Designing a nanobody against a bacterial DUF951 protein

A methionine sits on one of the target's strands, offering a greasy side chain in a site otherwise notable for its arginines. The target is a bacterial DUF951 domain-containing protein, possibly just one domain of it, and the binder is a nanobody. All structures and changes in binding here are computed, and none is measured.

Target sequence: MPGTSFKVGDRITLKKPHPCGGRDWEVYRIGADIGMKCLQCSRRMMLTRRDAERKKISIINSVEVSDRSDSG

Starting nanobody: QVQLVESGGGLVQTGGSLRLSCAASGRTSSLTTMGWFRQAPGKEREFVSSILLSLGETFYANSVKGRFTISRDNAKNTVYLQMNSLKAEDTAVYYCAAATYWLEGMSGEEDYKYWGQGTQVTVSS

Folding the sequences together gives this model.
């Protein structure tokens, strides 16, 4: 199984709902931590990469835009 | 697995200042957020302030904005609460709290997994 394939724009469903009741998120930042924005209320959350992988139920890649997340 | 120990509480006059410290030990690499709550006698525990440990983003309850400043020293796994212009209504037990995620505007007790034992702050009029 390859390592994480999180990309900016990915949609992630997490196991636990956000306090607003939503559980669907869009990735906005990739690094040691994964930043994601709730699709229901737009509130931002950050998890470690490990926790993001453990807590996800599913991931749906969006159409890639020109911006790449792997530049170092 | 994570222990939080507060220090720096005490008795201070109205208008005075105190600085609280909270040292984290144990499995601290899992922590993303640390913050402060307080509980006055006969009242529910209330949010005071929080900080995202990796990036330093801060959040404050309205009642303390402009008077209190949260900061961190990641090398020491420690956060601080500088409390200035203290008022009688700031009298409370102050608790350090920590979480394994960061959520913008997180101010509910339910967001924080680890808690310290508390340190008393008394502001005399």
């Amino acid at each position: 199984m390859p390592g994480t394939s999180f990309k900016v724009g990915d949609r992630i469903t997490l196991k636990k709902p956000h306090p607003c009741g939503g559980r669907d998120w869009e990735v906005y930042r990739i690094g040691a931590d994964i930043g994601m924005k709730c699709l229901q209320c737009s509130r931002r959350m950050m998890l470690t990469r490990r926790d993001a992988e453990r807590k996800k139920i599913s991931i749906i890649n969006s159409v890639e835009v020109s911006d790449r997340s792997d530049s170092g | 697995q994570v222990q939080l120990v507060e220090s720096g509480g005490g008795l201070v006059q109205t208008g005075g200042s105190l600085r609280l410290s909270c040292a984290a030990s144990g499995r601290t690499s899992s922590l993303t957020t640390m913050g402060w709550f307080r509980q006055a006698p006969g009242k529910e525990r209330e949010f005071v302030s929080s900080i995202l440990l990796s990036l330093g983003e801060t959040f404050y309850a309205n009642s303390v904005k402009g008077r209190f400043t949260i900061s961190r020293d990641n090398a020491k796994n420690t956060v601080y609460l500088q409390m200035n212009s203290l008022k009688a209504e700031d009298t409370a037990v102050y608790y350090c709290a920590a979480a394994t995620y960061w959520l913008e505007g997180m101010s509910g007790e339910e967001d924080y997994k680890y808690w310290g034992q508390g340190t008393q702050v008394t502001v005399s009029s």

Numbering runs sequentially along each chain, without an antibody scheme. The methionine is target M46. Initially, the binder's CDR3 lies along that strand: W102 covers target R44, M45 and M46, and both W102 and E104 make backbone hydrogen bonds to it. Each variant carries swaps in the binder and is compared with the incumbent, the best design so far.

What happens with W102F and L103Y in CDR3? Prediction: affinity is lower. The first shrinks the ring lying over the target strand, while the second enlarges a leucine that touched target H18, P19 and R43. The variant cannot be placed reliably, so its contacts offer no explanation.

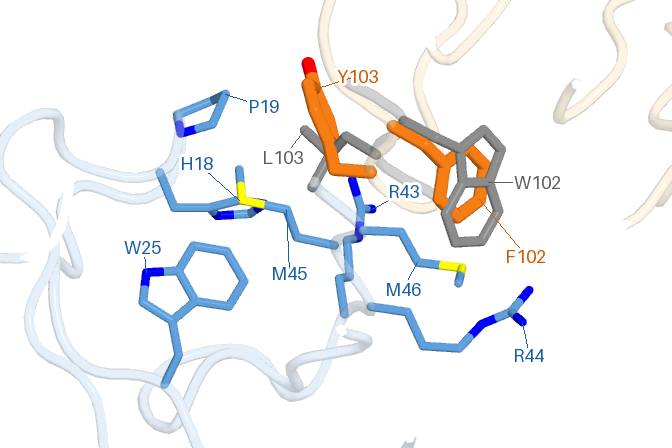
W102F and L103Y near target H18 and R43 to M46, with old side chains gray, new ones orange and target residues blue. Throughout, dashed lines are the polar contacts of just the one model drawn; some don't hold up in repeat predictions, and the text doesn't count them.

How do Y101S and E104M, also in CDR3, fare? Prediction: much weaker binding. Y101 rested against target L47, and E104 formed a salt bridge with target R44. Serine offers little surface and methionine no charge, so either could matter, but the new arrangement is uncertain.

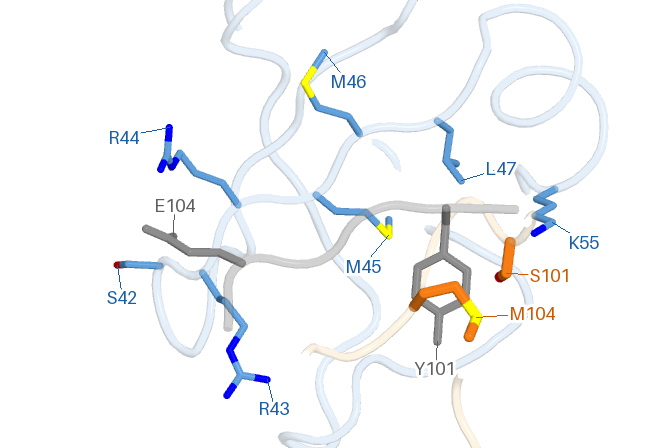
Y101S and E104M, laid onto the earlier pose beside target R43 to L47.

What about L52S in CDR2 with E104N? Prediction: strongly deleterious. L52 only grazed target M46. Asparagine can form hydrogen bonds but cannot replace the charge pairing with target R44, a plausible cost, though no dependable structure emerges.

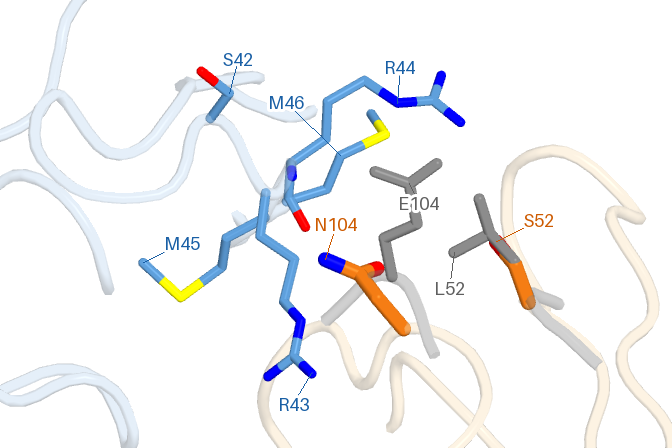
L52S and E104N, laid onto the earlier pose beside target S42 to M46.

Suppose the tryptophan trades loops, with L55W in CDR2 and W102L in CDR3? Prediction: far less likely to bind. Both original residues touched target M46. The new bulk may crowd it, or leucine may cover too little of the strand; the modelled complex is too uncertain to tell.

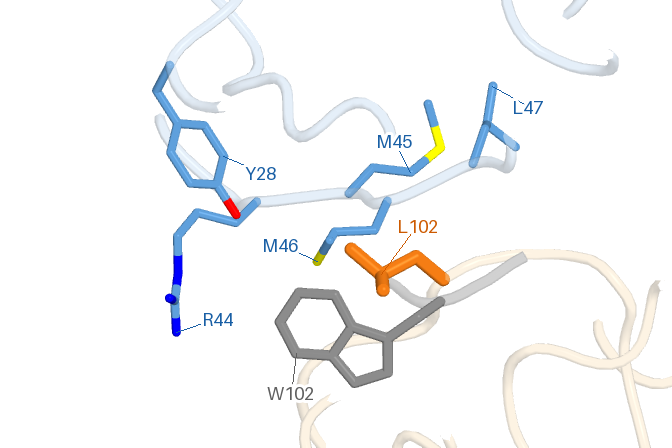
W102L, laid onto the earlier pose near target Y28 and R44 to L47.

What do L55F and L103E do together? Prediction: affinity is higher. Where L55 touched target M46, the broader F55 also reaches target R29, I30 and G31. E103 exchanges the leucine's nonpolar contacts for a hydrogen bond to target H18, and binder S54 engages target D33 more closely. Either swap could account for the gain, and both enter the incumbent.

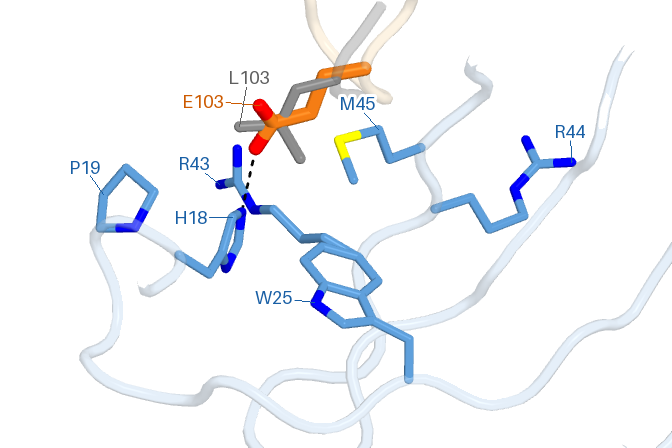
L103E among target H18, P19, W25 and R43 to M45.

What follows from T32V in CDR1? Prediction: beneficial. Valine replaces threonine's hydroxyl with a methyl group, keeping contact with target L47 and adding target M46. Matching these greasy neighbors seems to outweigh a lost hydrogen bond from binder S54 to the backbone of target D33. V32 is carried forward.

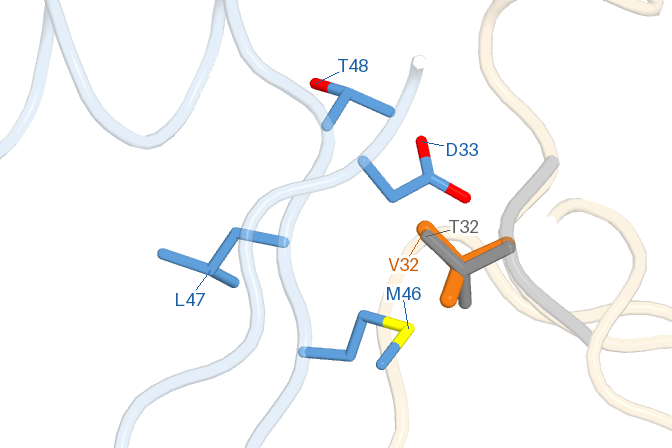
T32V beside target D33, M46, L47 and T48.

How does the incumbent respond to V32Y and E104D? Prediction: it binds much more weakly. Tyrosine may be too large for valine's place against target M46 and L47. Aspartate keeps the charge but may fall short of target R44. With no trustworthy pose, both remain conjectures.

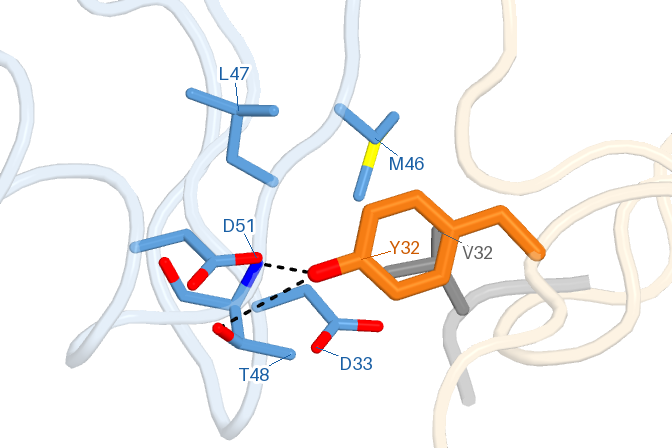
V32Y near target D33, M46 to T48 and D51.

What about L52W and F55M in CDR2? Prediction: very harmful. By now both L52 and F55 lie against target M46. One swap adds considerable bulk, and the other trades a flat ring for a flexible chain. The model settles on no clear complex, leaving the cause open.

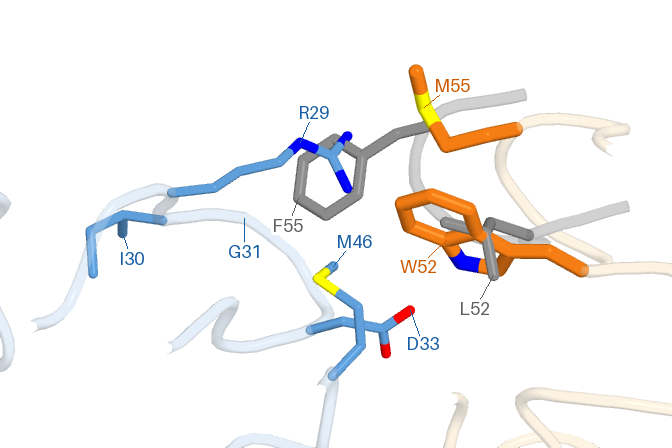
L52W and F55M near target R29 to G31, D33 and M46.

What is the effect of F55I with W102Y? Prediction: affinity is far lower. Y102 preserves the tryptophan's contacts, backbone hydrogen bond included. I55, however, touches only target R29, giving up I30, G31 and M46. That points toward the lost phenylalanine, although tyrosine's smaller ring may contribute.

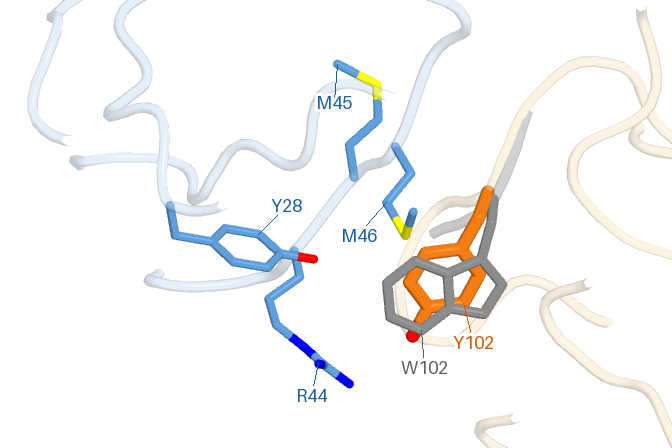
W102Y beside target Y28 and R44 to M46.

And W102F on its own? Prediction: deleterious. Phenylalanine retains target M45, M46 and the backbone hydrogen bond but loses target R44. Binder V32 picks up target D33, without making up the difference. Tryptophan's larger face probably covers this strand better.

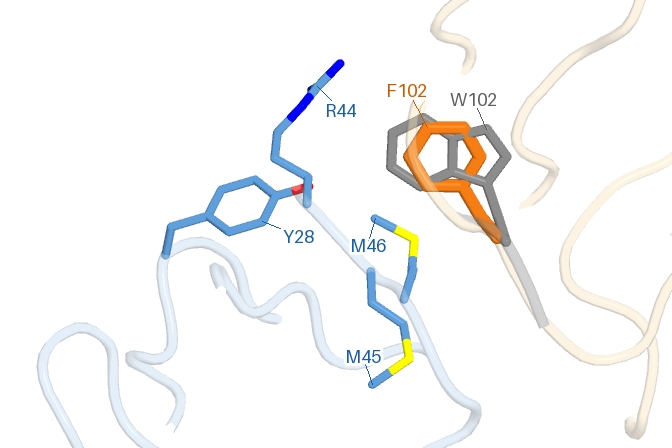
W102F beside target Y28 and R44 to M46.

How do L52I and E57D in CDR2 fare? Prediction: tighter binding. I52 touches target M46 as leucine did. E57, which began paired with target R44, now pairs with target R29, and D57 keeps that salt bridge. Nearby, binder V32 shifts from target M46 toward D33, and binder S54 loses some contact with that aspartate. These small changes do not explain the gain, but both swaps join the incumbent.

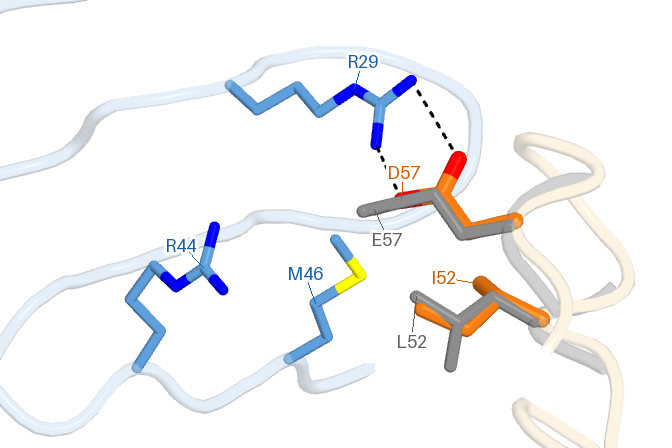
L52I and E57D with target R29, R44 and M46.

What comes of V32F and E103A? Prediction: strongly harmful. F32 adds contact with target M46 and T48, while A103 touches target M45 but cannot hydrogen bond to target H18. CDR2 loses its contacts from I52 to target M46, S54 to target D33 and F55 to target I30. The new ring may push that loop aside, showing how extra contact in one place can cost contact elsewhere.

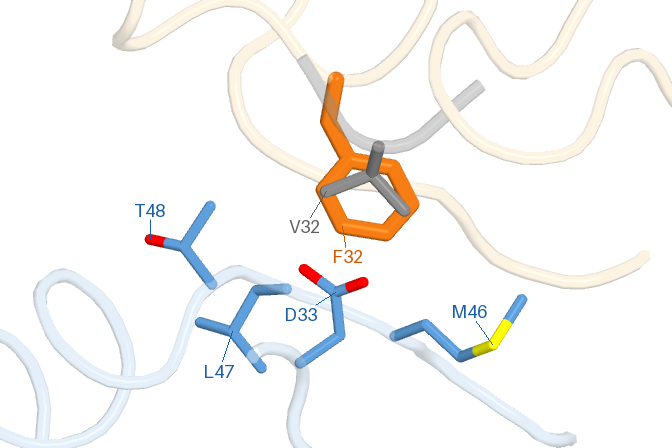
V32F among target D33, M46, L47 and T48.

What does I52P do alone? Prediction: less likely to bind. Proline hardly reaches target M46, and although binder V32 regains that contact, D57 loses its salt bridge to target R29. Proline's constrained backbone may reshape CDR2.

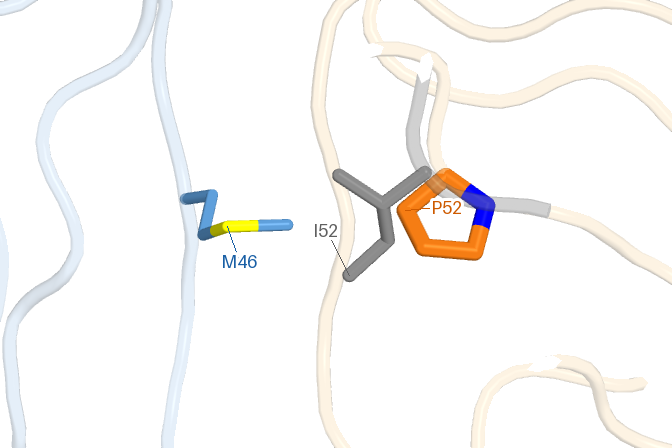
I52P next to target M46.

What about S54Y with F55D? Prediction: affinity is lower. Y54 touches target A32 but gives up serine's hydrogen bond to target D33. D55 forms a salt bridge with target R29 as binder D57 loses its own, and the ring's other contacts disappear. The charge pair seems merely to have moved, at the expense of nonpolar coverage.

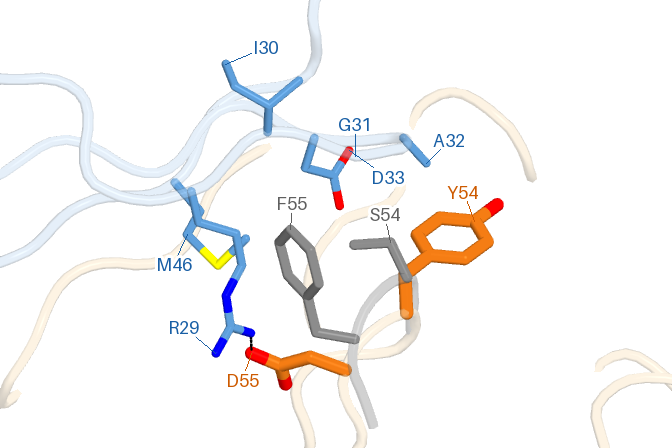
S54Y and F55D near target R29 to D33 and M46.

How do two positive charges, V32R and S54K, behave? Prediction: much weaker binding. Both original residues touched target D33, so opposite charges might seem suitable. These long side chains may not fit, however, or may be repelled by the target's arginines. The pose is too doubtful to decide.

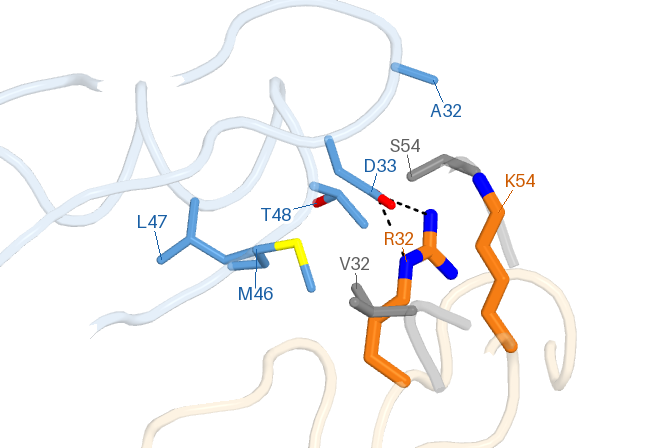
V32R and S54K near target A32, D33 and M46 to T48.

What happens with W102I alone? Prediction: highly deleterious. No reliable complex is modelled, but a small, branched side chain presumably cannot span target R44 to M46 as tryptophan does. Hydrophobicity alone appears insufficient here.

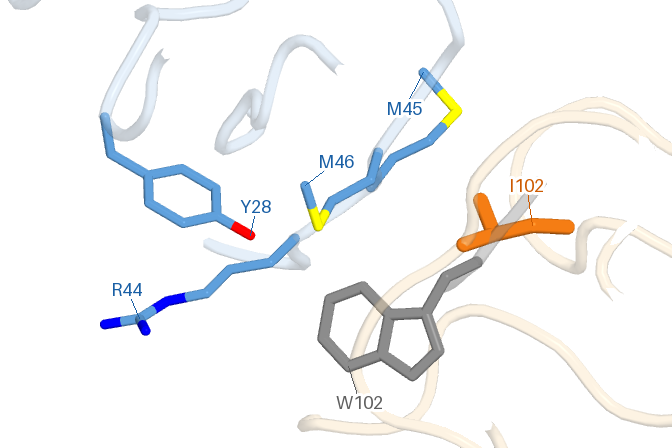
W102I, laid near target Y28 and R44 to M46.

The best design overall combines T32V, L52I, L55F, E57D and L103E. It is predicted to bind much more tightly than the starting nanobody, with a confidently modelled interface.

Final nanobody: QVQLVESGGGLVQTGGSLRLSCAASGRTSSLVTMGWFRQAPGKEREFVSSIILSFGDTFYANSVKGRFTISRDNAKNTVYLQMNSLKAEDTAVYYCAAATYWEEGMSGEEDYKYWGQGTQVTVSS

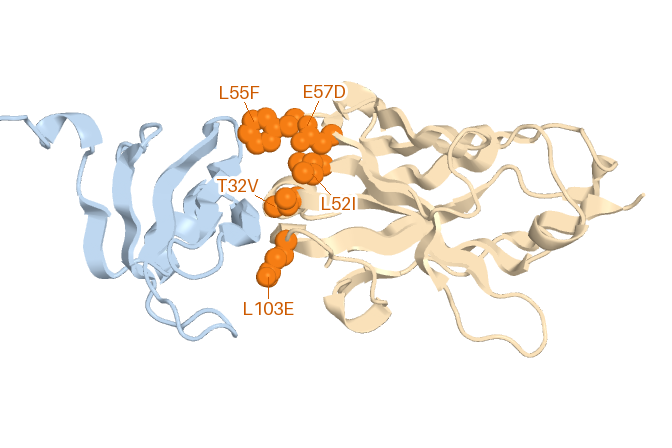
The final complex, with the target pale blue, the binder pale orange and side chains that differ from the start as orange spheres.

The predictions favor a binder that pairs its backbone with the target strand at R44 and M46 and surrounds M46 with well-fitted nonpolar groups. That means tryptophan at binder position 102, phenylalanine at 55, isoleucine at 52 and a compact valine at 32, beside target L47. Around these, the favored design pairs binder E104 with target R44 and D57 with target R29, while E103 hydrogen bonds to target H18 and S54 to target D33.

The predictions argue most directly against smaller residues at binder position 102 and proline at 52. Bulk at 32 or 54, loss of the ring at 55 and replacement of E104 also look best avoided, though those swaps were only tried alongside others.